# Side-chain swaps in a nanobody modeled against an archaeal prefoldin alpha subunit

The starting design is a 122-residue nanobody (VHH) that lies across the helices of its target, prefoldin subunit alpha from Archaea, and reaches a short strand. All structures and binding effects described here come from computation rather than experiment.

Target: MENSQKLNPEQIIAEYESLKSQAKAYEQNLQMIQGSFTELQSALETLRELDKLEENREALIPLGAGAFIEAVITKPEGAILSIGADVSVKKPMEEALKDLEGKIQDLEKVRKEHSARYEEILQRLQTITPVVEQIMAAFQQQQTGQRNIGESLVQQNKK

Starting design: QVQLAESGGGLVQAGGSLRLSCAASGRNFIFPAMGWFRQAPGKERDFVAGIDWNYEKEYYADSVKGRFTITRDNYKNTLYLQMDSLKPEDTAVYYCKGDAMDLLLLFRADVWGQGTLVTVSS

Residues are numbered sequentially along each chain, not by an antibody scheme. The binder's CDR1, CDR2 and framework residues 74 and 75 meet the target helix running from Gln22 to Ser36. Its hydrophobic CDR3 covers the continuation of that helix, a second helical stretch from Lys103 to Val110, and the strand at Ser82 to Gly84. Each design is made from, and compared with, the best so far, called the parent.

Design 1. Binder Glu56, which grazes target Gln22, goes to Arg, and Leu105, which rests on target Ser82, goes to Met. The modeled pair appears to impair binding. No reliable pose emerges, so the loss cannot be traced to either the charge reversal or the more flexible side chain.

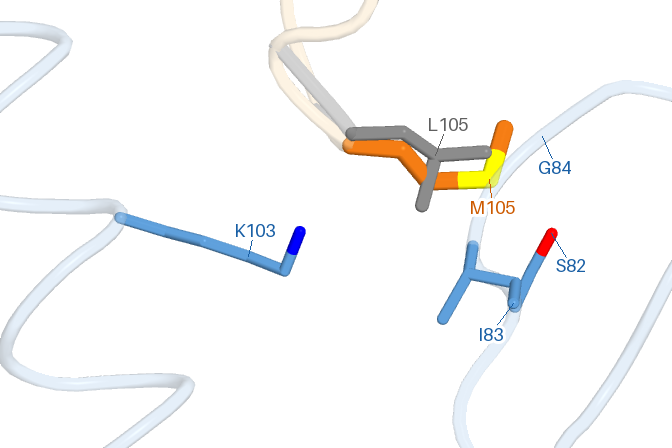
Leu105 to Met beside target Ser82, Ile83, Gly84 and Lys103, with the old side chain gray, the new one orange and target residues blue. Each close-up shows one of several predicted models, with close polar atoms joined by dashes; some don't hold up in repeat predictions, and the text doesn't count them.

Design 2. Binder Trp53, lying against target Tyr26, Asn29 and His114, becomes Leu, and Leu105, on target Ser82, becomes Phe. In this variant, predicted recognition of the target is poorer. Its placement is uncertain, leaving open whether the smaller residue in CDR2 or the larger one in CDR3 is responsible.

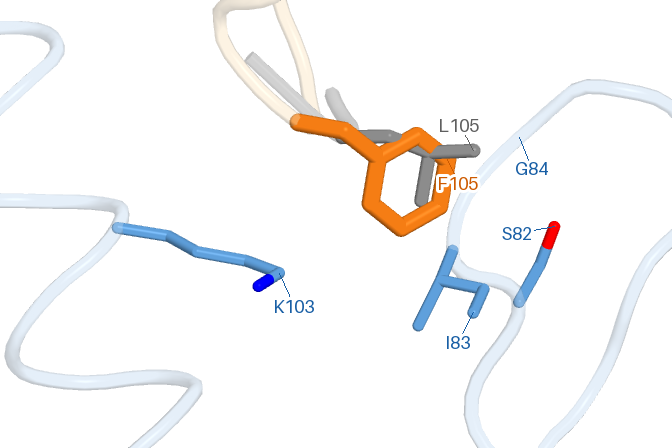
Leu105 to Phe, with target Ser82, Ile83, Gly84 and Lys103.

Design 3. The binder swaps are Trp53 to Arg, at the same target site, and Leu104 to Tyr, where the leucine meets target Ser36, Glu39 and Leu40. Together they sharply lower predicted affinity. The model finds no dependable pose; a tyrosine may be too bulky for the leucine's place, though the new charge could also matter.

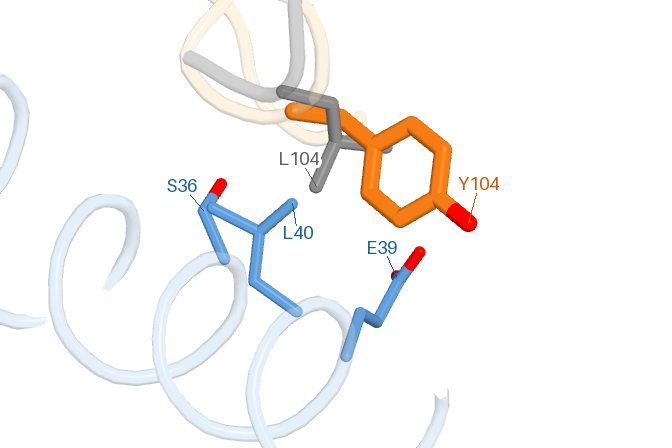
Leu104 to Tyr laid onto the parent's pose, with target Ser36, Glu39 and Leu40.

Design 4. Binder Ile30, in contact with target Asn29, changes to Thr, and Glu56, at the fringe of target Gln22, to Asp. Compared with the parent, this binder shows a large loss of predicted affinity. It cannot be placed with confidence. Since Glu56 contributes little contact, the lost hydrophobic surface at position 30 is the likelier cause.

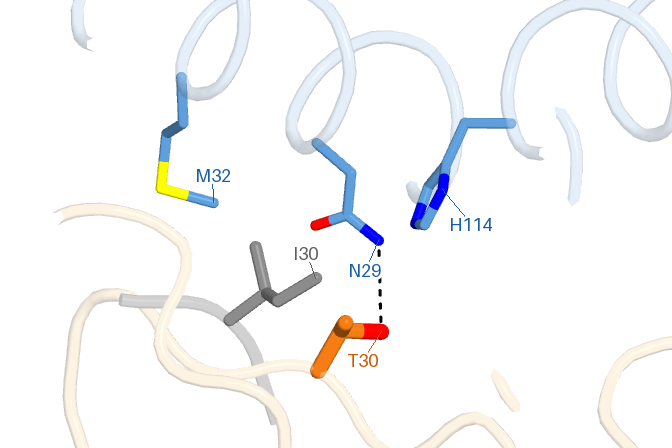
Ile30 to Thr, with target Asn29, Met32 and His114.

Design 5. Binder Phe107, whose ring lies on target Gly84, becomes Ser. In this binder, the swap boosts predicted binding. The serine makes no lasting contact with the target, so the contacts do not explain the gain; possibly the ring hindered the seating of the loop. This design becomes the parent.

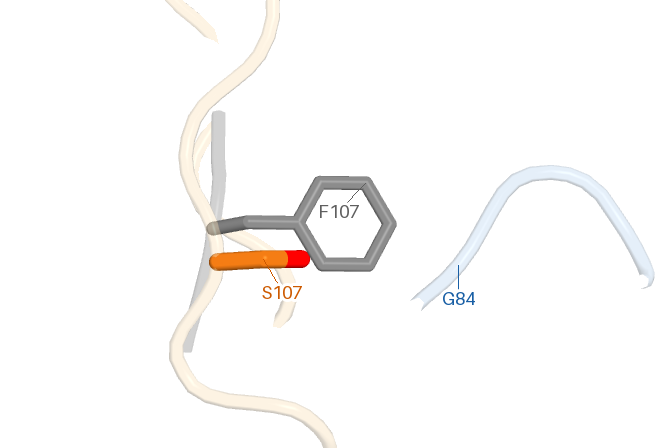
Phe107 to Ser, with target Gly84.

Design 6. Binder Leu106, set against target Lys103, Asp106 and Leu107, goes to Met, and Arg108, which has no persistent target contact, goes to Glu. The combination appears to enhance binding in the model. Met106 keeps the same partners, Glu108 stays clear of the target, and binder Asn54 now reaches target Arg117. A flexible methionine may fit the helix better, or the altered charge may help. Both swaps are carried forward.

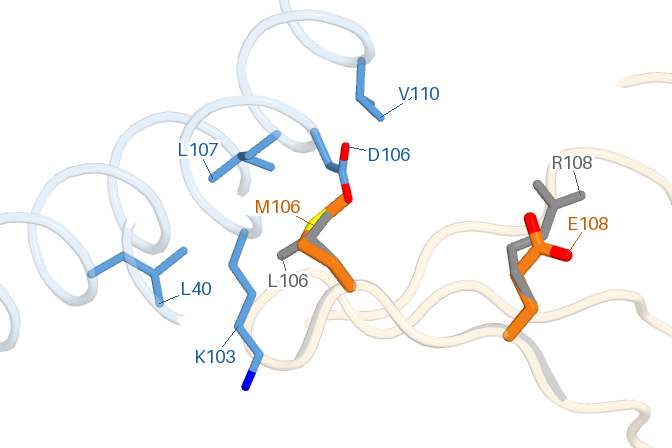
Leu106 to Met and Arg108 to Glu, with target Leu40, Lys103, Asp106, Leu107 and Val110.

Design 7. Binder Met106, on target Lys103, Asp106 and Leu107, returns to Leu, while Ala109, with no regular target contact, becomes Leu. Predicted recognition is poorer in this variant. Leu106 touches the same residues and Leu109 makes no stable contact. Binder Asn28 and Asn74 gain hydrogen bonds to target Ser36 and Ser21, respectively, but losses include binder Trp53's hydrogen bond to target Tyr26 and the contact with target Arg117. This fits a preference for Met at 106 without isolating it.

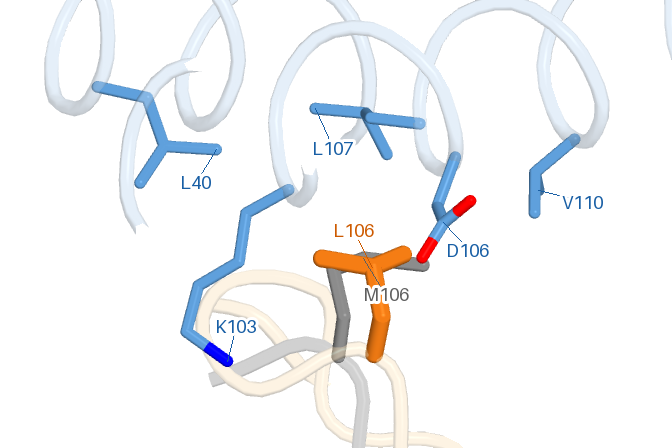
Met106 to Leu, with target Leu40, Lys103, Asp106, Leu107 and Val110.

Design 8. Binder Leu105, on target Ser82, changes to Phe, and Met106, on the neighboring target helix, to Ile. These swaps lower computed affinity considerably. Phe105 spreads over target Ser82, Ile83 and Gly84, while Ile106 trades target Lys103 for Val110. Binder Asn28 gains hydrogen bonds, and Tyr75 leaves target Ala25 and Gln28. Wider contact with the strand brings no net benefit, perhaps because the ring and the branched isoleucine shift the loop.

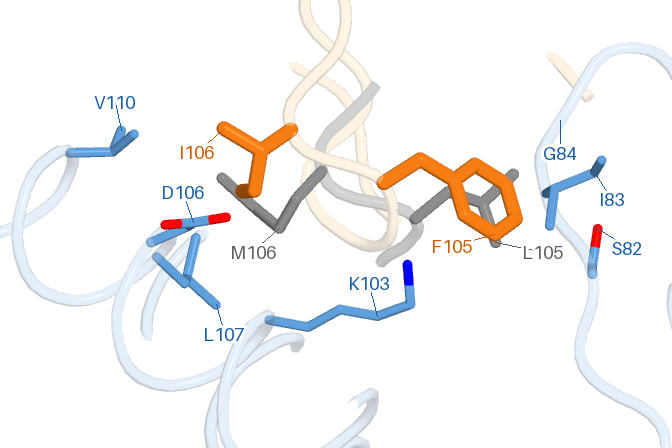
Met106 to Ile and Leu105 to Phe, with target Ser82 to Gly84, Lys103, Asp106, Leu107 and Val110.

Design 9. Binder Phe29, which only brushes target Met32, becomes Leu. Trp53, now against target Ala25, Tyr26 and Asn29 and hydrogen-bonded to Tyr26, becomes Gln. Relative to the parent, this binder shows essentially no change in predicted affinity. Leu29 remains peripheral and Gln53 hardly reaches target Tyr26. Other contacts rearrange, including a new salt bridge from binder Arg27 to target Glu39, and may compensate. The tryptophan thus seems dispensable, but the parent is retained.

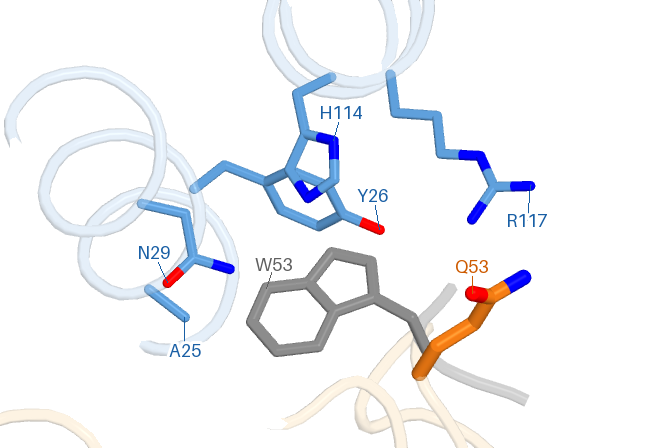
Trp53 to Gln, with target Ala25, Tyr26, Asn29, His114 and Arg117.

Design 10. Binder Tyr55, against target Gln22, goes to Asn, and Leu103, against target Met32 and Ile33, goes to Glu. Here the swaps greatly reduce predicted binding. No convincing pose is found. Burying a carboxylate among nonpolar side chains would be costly, although losing the tyrosine may contribute.

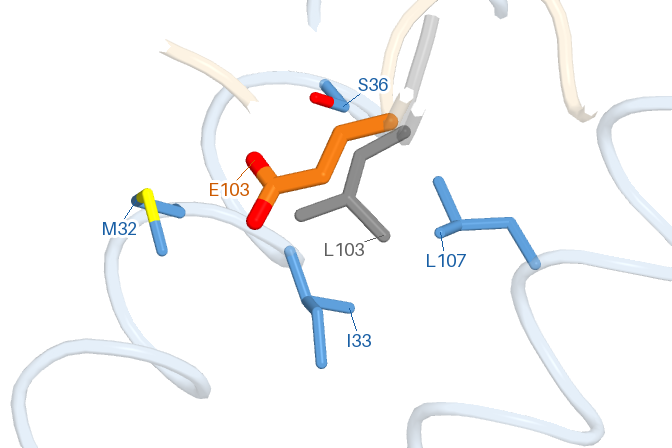
Leu103 to Glu laid onto the parent's pose, with target Met32, Ile33, Ser36 and Leu107.

Design 11. Binder Ile30, on target Asn29, changes to Asp, and Trp53, around target Tyr26, to Tyr. As modeled, the pair appears to impair binding severely. The pose is unresolved. Because position 53 accepts even Gln in design 9, suspicion falls on the polar replacement of Ile30, as in design 4.

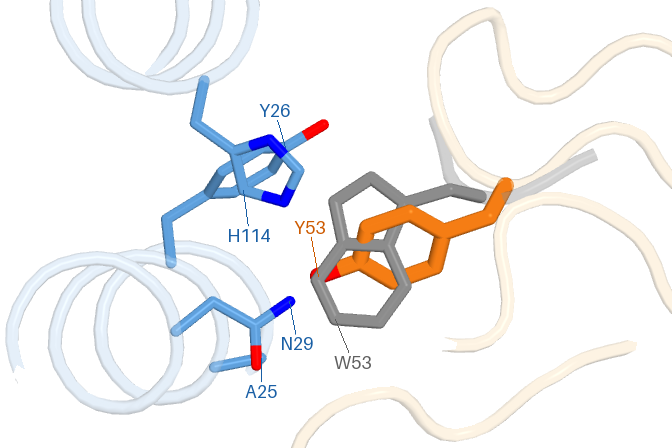
Trp53 to Tyr laid onto the parent's pose, with target Ala25, Tyr26, Asn29 and His114.

Design 12. Binder Leu105, on target Ser82, becomes Thr, and Met106, on target Lys103, Asp106 and Leu107, becomes Trp. This variant's predicted recognition of the target is much poorer. It has no trustworthy pose. Threonine may offer too little nonpolar surface, and tryptophan may be too large to lie along the helix.

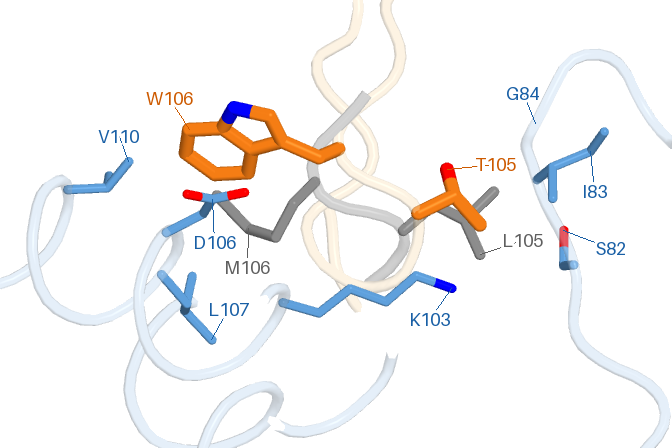
Met106 to Trp and Leu105 to Thr, with target Ser82 to Gly84, Lys103, Asp106, Leu107 and Val110.

Design 13. Binder Tyr55 goes to Ala and Leu103 to Arg, replacing the side chains that meet target Gln22 and target Met32 and Ile33, respectively. The effect is a steep drop in predicted affinity. The binder again lacks a settled position. Positive charge may suit the nonpolar patch no better than negative charge, though Tyr55 is lost here too.

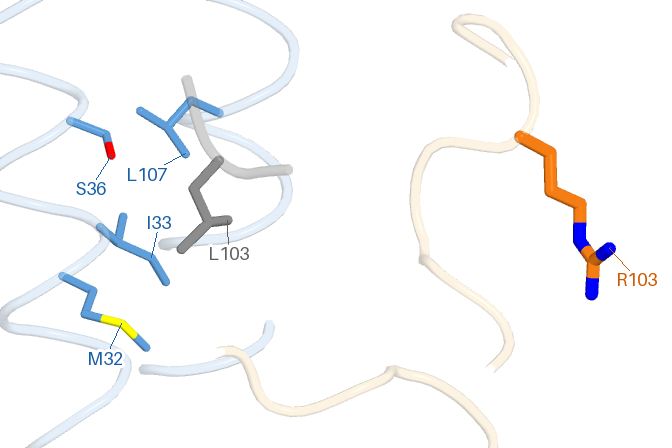
Leu103 to Arg laid onto the parent's pose, with target Met32, Ile33, Ser36 and Leu107.

Design 14. Binder Asn28, just touching target Met32, becomes Pro, and Leu103, on target Met32 and Ile33, becomes Arg. Against the parent, this binder shows a large predicted loss of affinity. No firm pose results even with Tyr55 present, which strengthens the case against Arg103, although proline could separately distort CDR1.

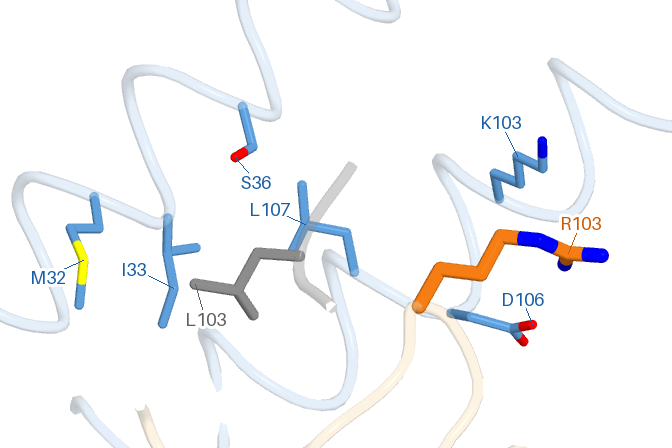
Leu103 to Arg laid onto the parent's pose, with target Met32, Ile33, Ser36, Lys103, Asp106 and Leu107.

Design 15. Binder Trp53, around target Tyr26, changes to Val, and Leu103, on target Met32 and Ile33, to Tyr. In this binder, the swaps strongly reduce modeled binding. Its placement is unreliable. The patch may require the compact aliphatic shape of leucine, but Val53 cannot be excluded as a cause.

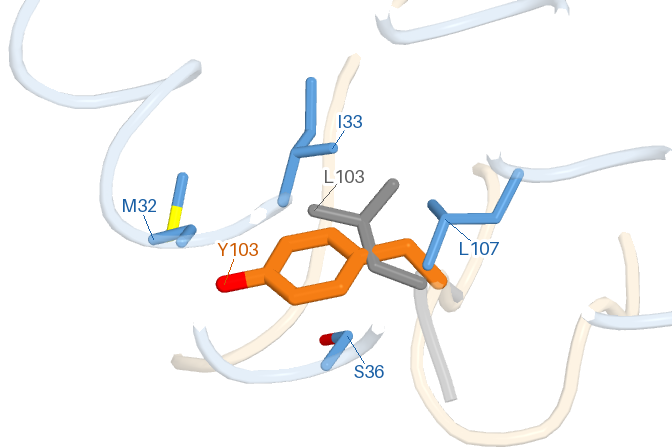
Leu103 to Tyr laid onto the parent's pose, with target Met32, Ile33, Ser36 and Leu107.

Design 16. Binder Trp53, on target Ala25, Tyr26 and Asn29, goes to Leu, and Asn54, against target Arg117, goes to Asp. The modeled changes appear to enhance binding. Leu53 keeps contact with target Tyr26, and Asp54 forms a salt bridge with target Arg117. Binder Asn28 gains hydrogen bonds to target Ser36 and Glu39, and Ile30 reaches target Met32, while Tyr75 loses some contact. Charge pairing is a plausible reason, although neither swap is tested alone. Leu53 also occurs in design 2, suggesting that the loss there came from Phe105 or the different background. This design becomes the parent.

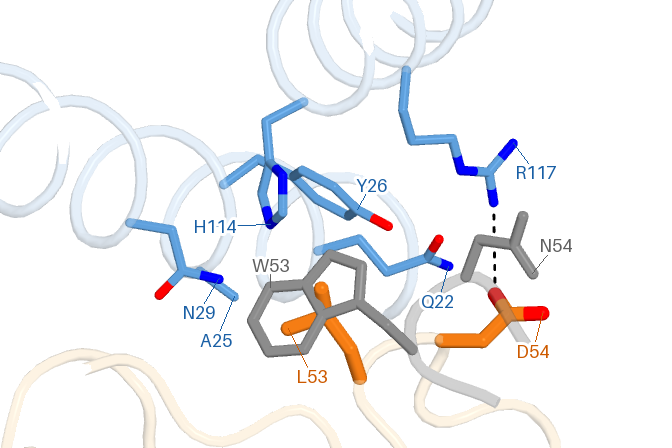
Trp53 to Leu and Asn54 to Asp, with target Gln22, Ala25, Tyr26, Asn29, His114 and Arg117.

Design 17. Binder Leu104, on target Ser36, Glu39 and Leu40, becomes Thr, and Met106, on target Lys103, Asp106 and Leu107, becomes Glu. Computed recognition is far poorer in this variant. No secure pose is obtained. Both swaps remove hydrophobic surface, and Glu106 might be repelled by target Asp106 despite the nearby lysine.

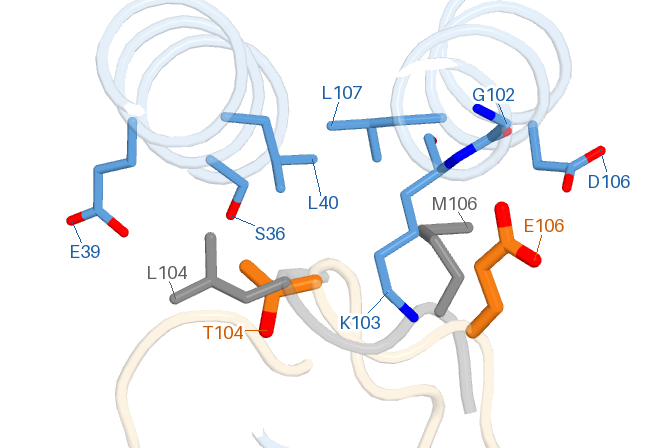
Met106 to Glu and Leu104 to Thr, with target Ser36, Glu39, Leu40, Gly102, Lys103, Asp106 and Leu107.

Design 18. Binder Leu105, resting on target Ser82, changes to Gly. This single swap lowers predicted affinity greatly. Gly105 only skims target Ile83, Gly84 and Lys103, and binder Asn28 loses its hydrogen bond to target Glu39. The leucine probably both covers the strand and steadies a loop that glycine would loosen.

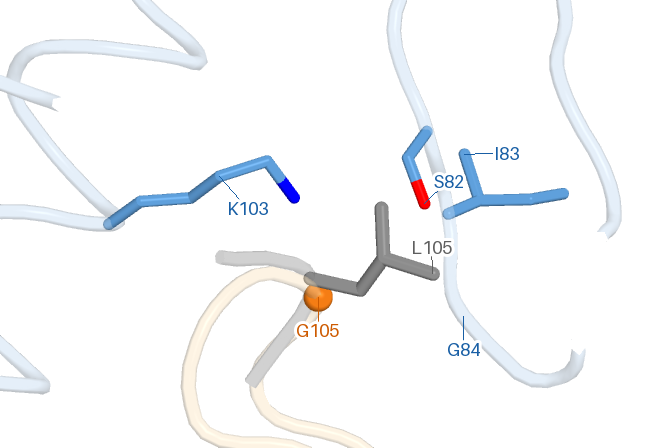
Leu105 to Gly, with target Ser82, Ile83, Gly84 and Lys103.

The best overall is design 16, which carries Trp53 to Leu, Asn54 to Asp, Leu106 to Met, Phe107 to Ser and Arg108 to Glu. It is predicted to bind far better than the starting design, with moderate confidence in the modeled interface.

Final design: QVQLAESGGGLVQAGGSLRLSCAASGRNFIFPAMGWFRQAPGKERDFVAGIDLDYEKEYYADSVKGRFTITRDNYKNTLYLQMDSLKPEDTAVYYCKGDAMDLLLMSEADVWGQGTLVTVSS

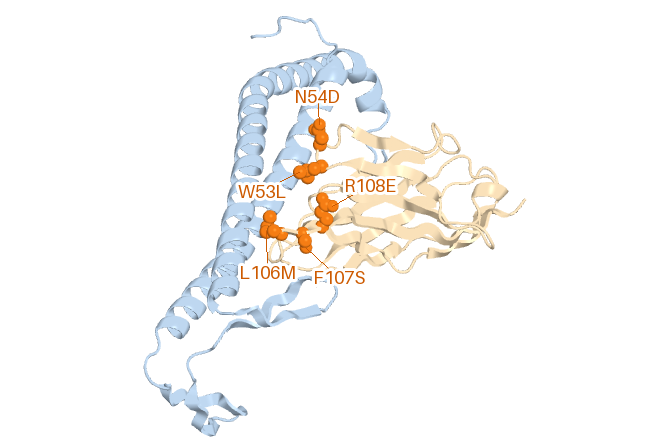
The final complex, with the target pale blue, the binder pale orange and side chains that differ from the start as orange spheres.

For this target, the predictions favor a CDR3 core of medium-sized nonpolar side chains: binder Leu103 on target Met32, Ile33, Ser36 and Leu107; Leu104 on target Ser36, Glu39 and Leu40; Leu105 on target Ser82; and Met106 along target Lys103, Asp106 and Leu107. Next to that core, they prefer Ser to Phe at binder position 107. They also favor keeping binder Ile30 against target Asn29 and Met32, and pairing Leu53 on target Tyr26 with an acidic residue 54 facing target Arg117. Polar contacts complete the modeled interface, with binder Arg27 pairing with target Glu39, Asn28 bonding to target Ser36 and Glu39, and Asn74 bonding to target Ser21.

The predictions argue against charged, small polar or aromatic replacements within binder positions 103 to 106, glycine at 105, and polar residues at 30. Most of these inferences rest on paired swaps; only the benefit of Ser107 and the cost of Gly105 are computed in isolation.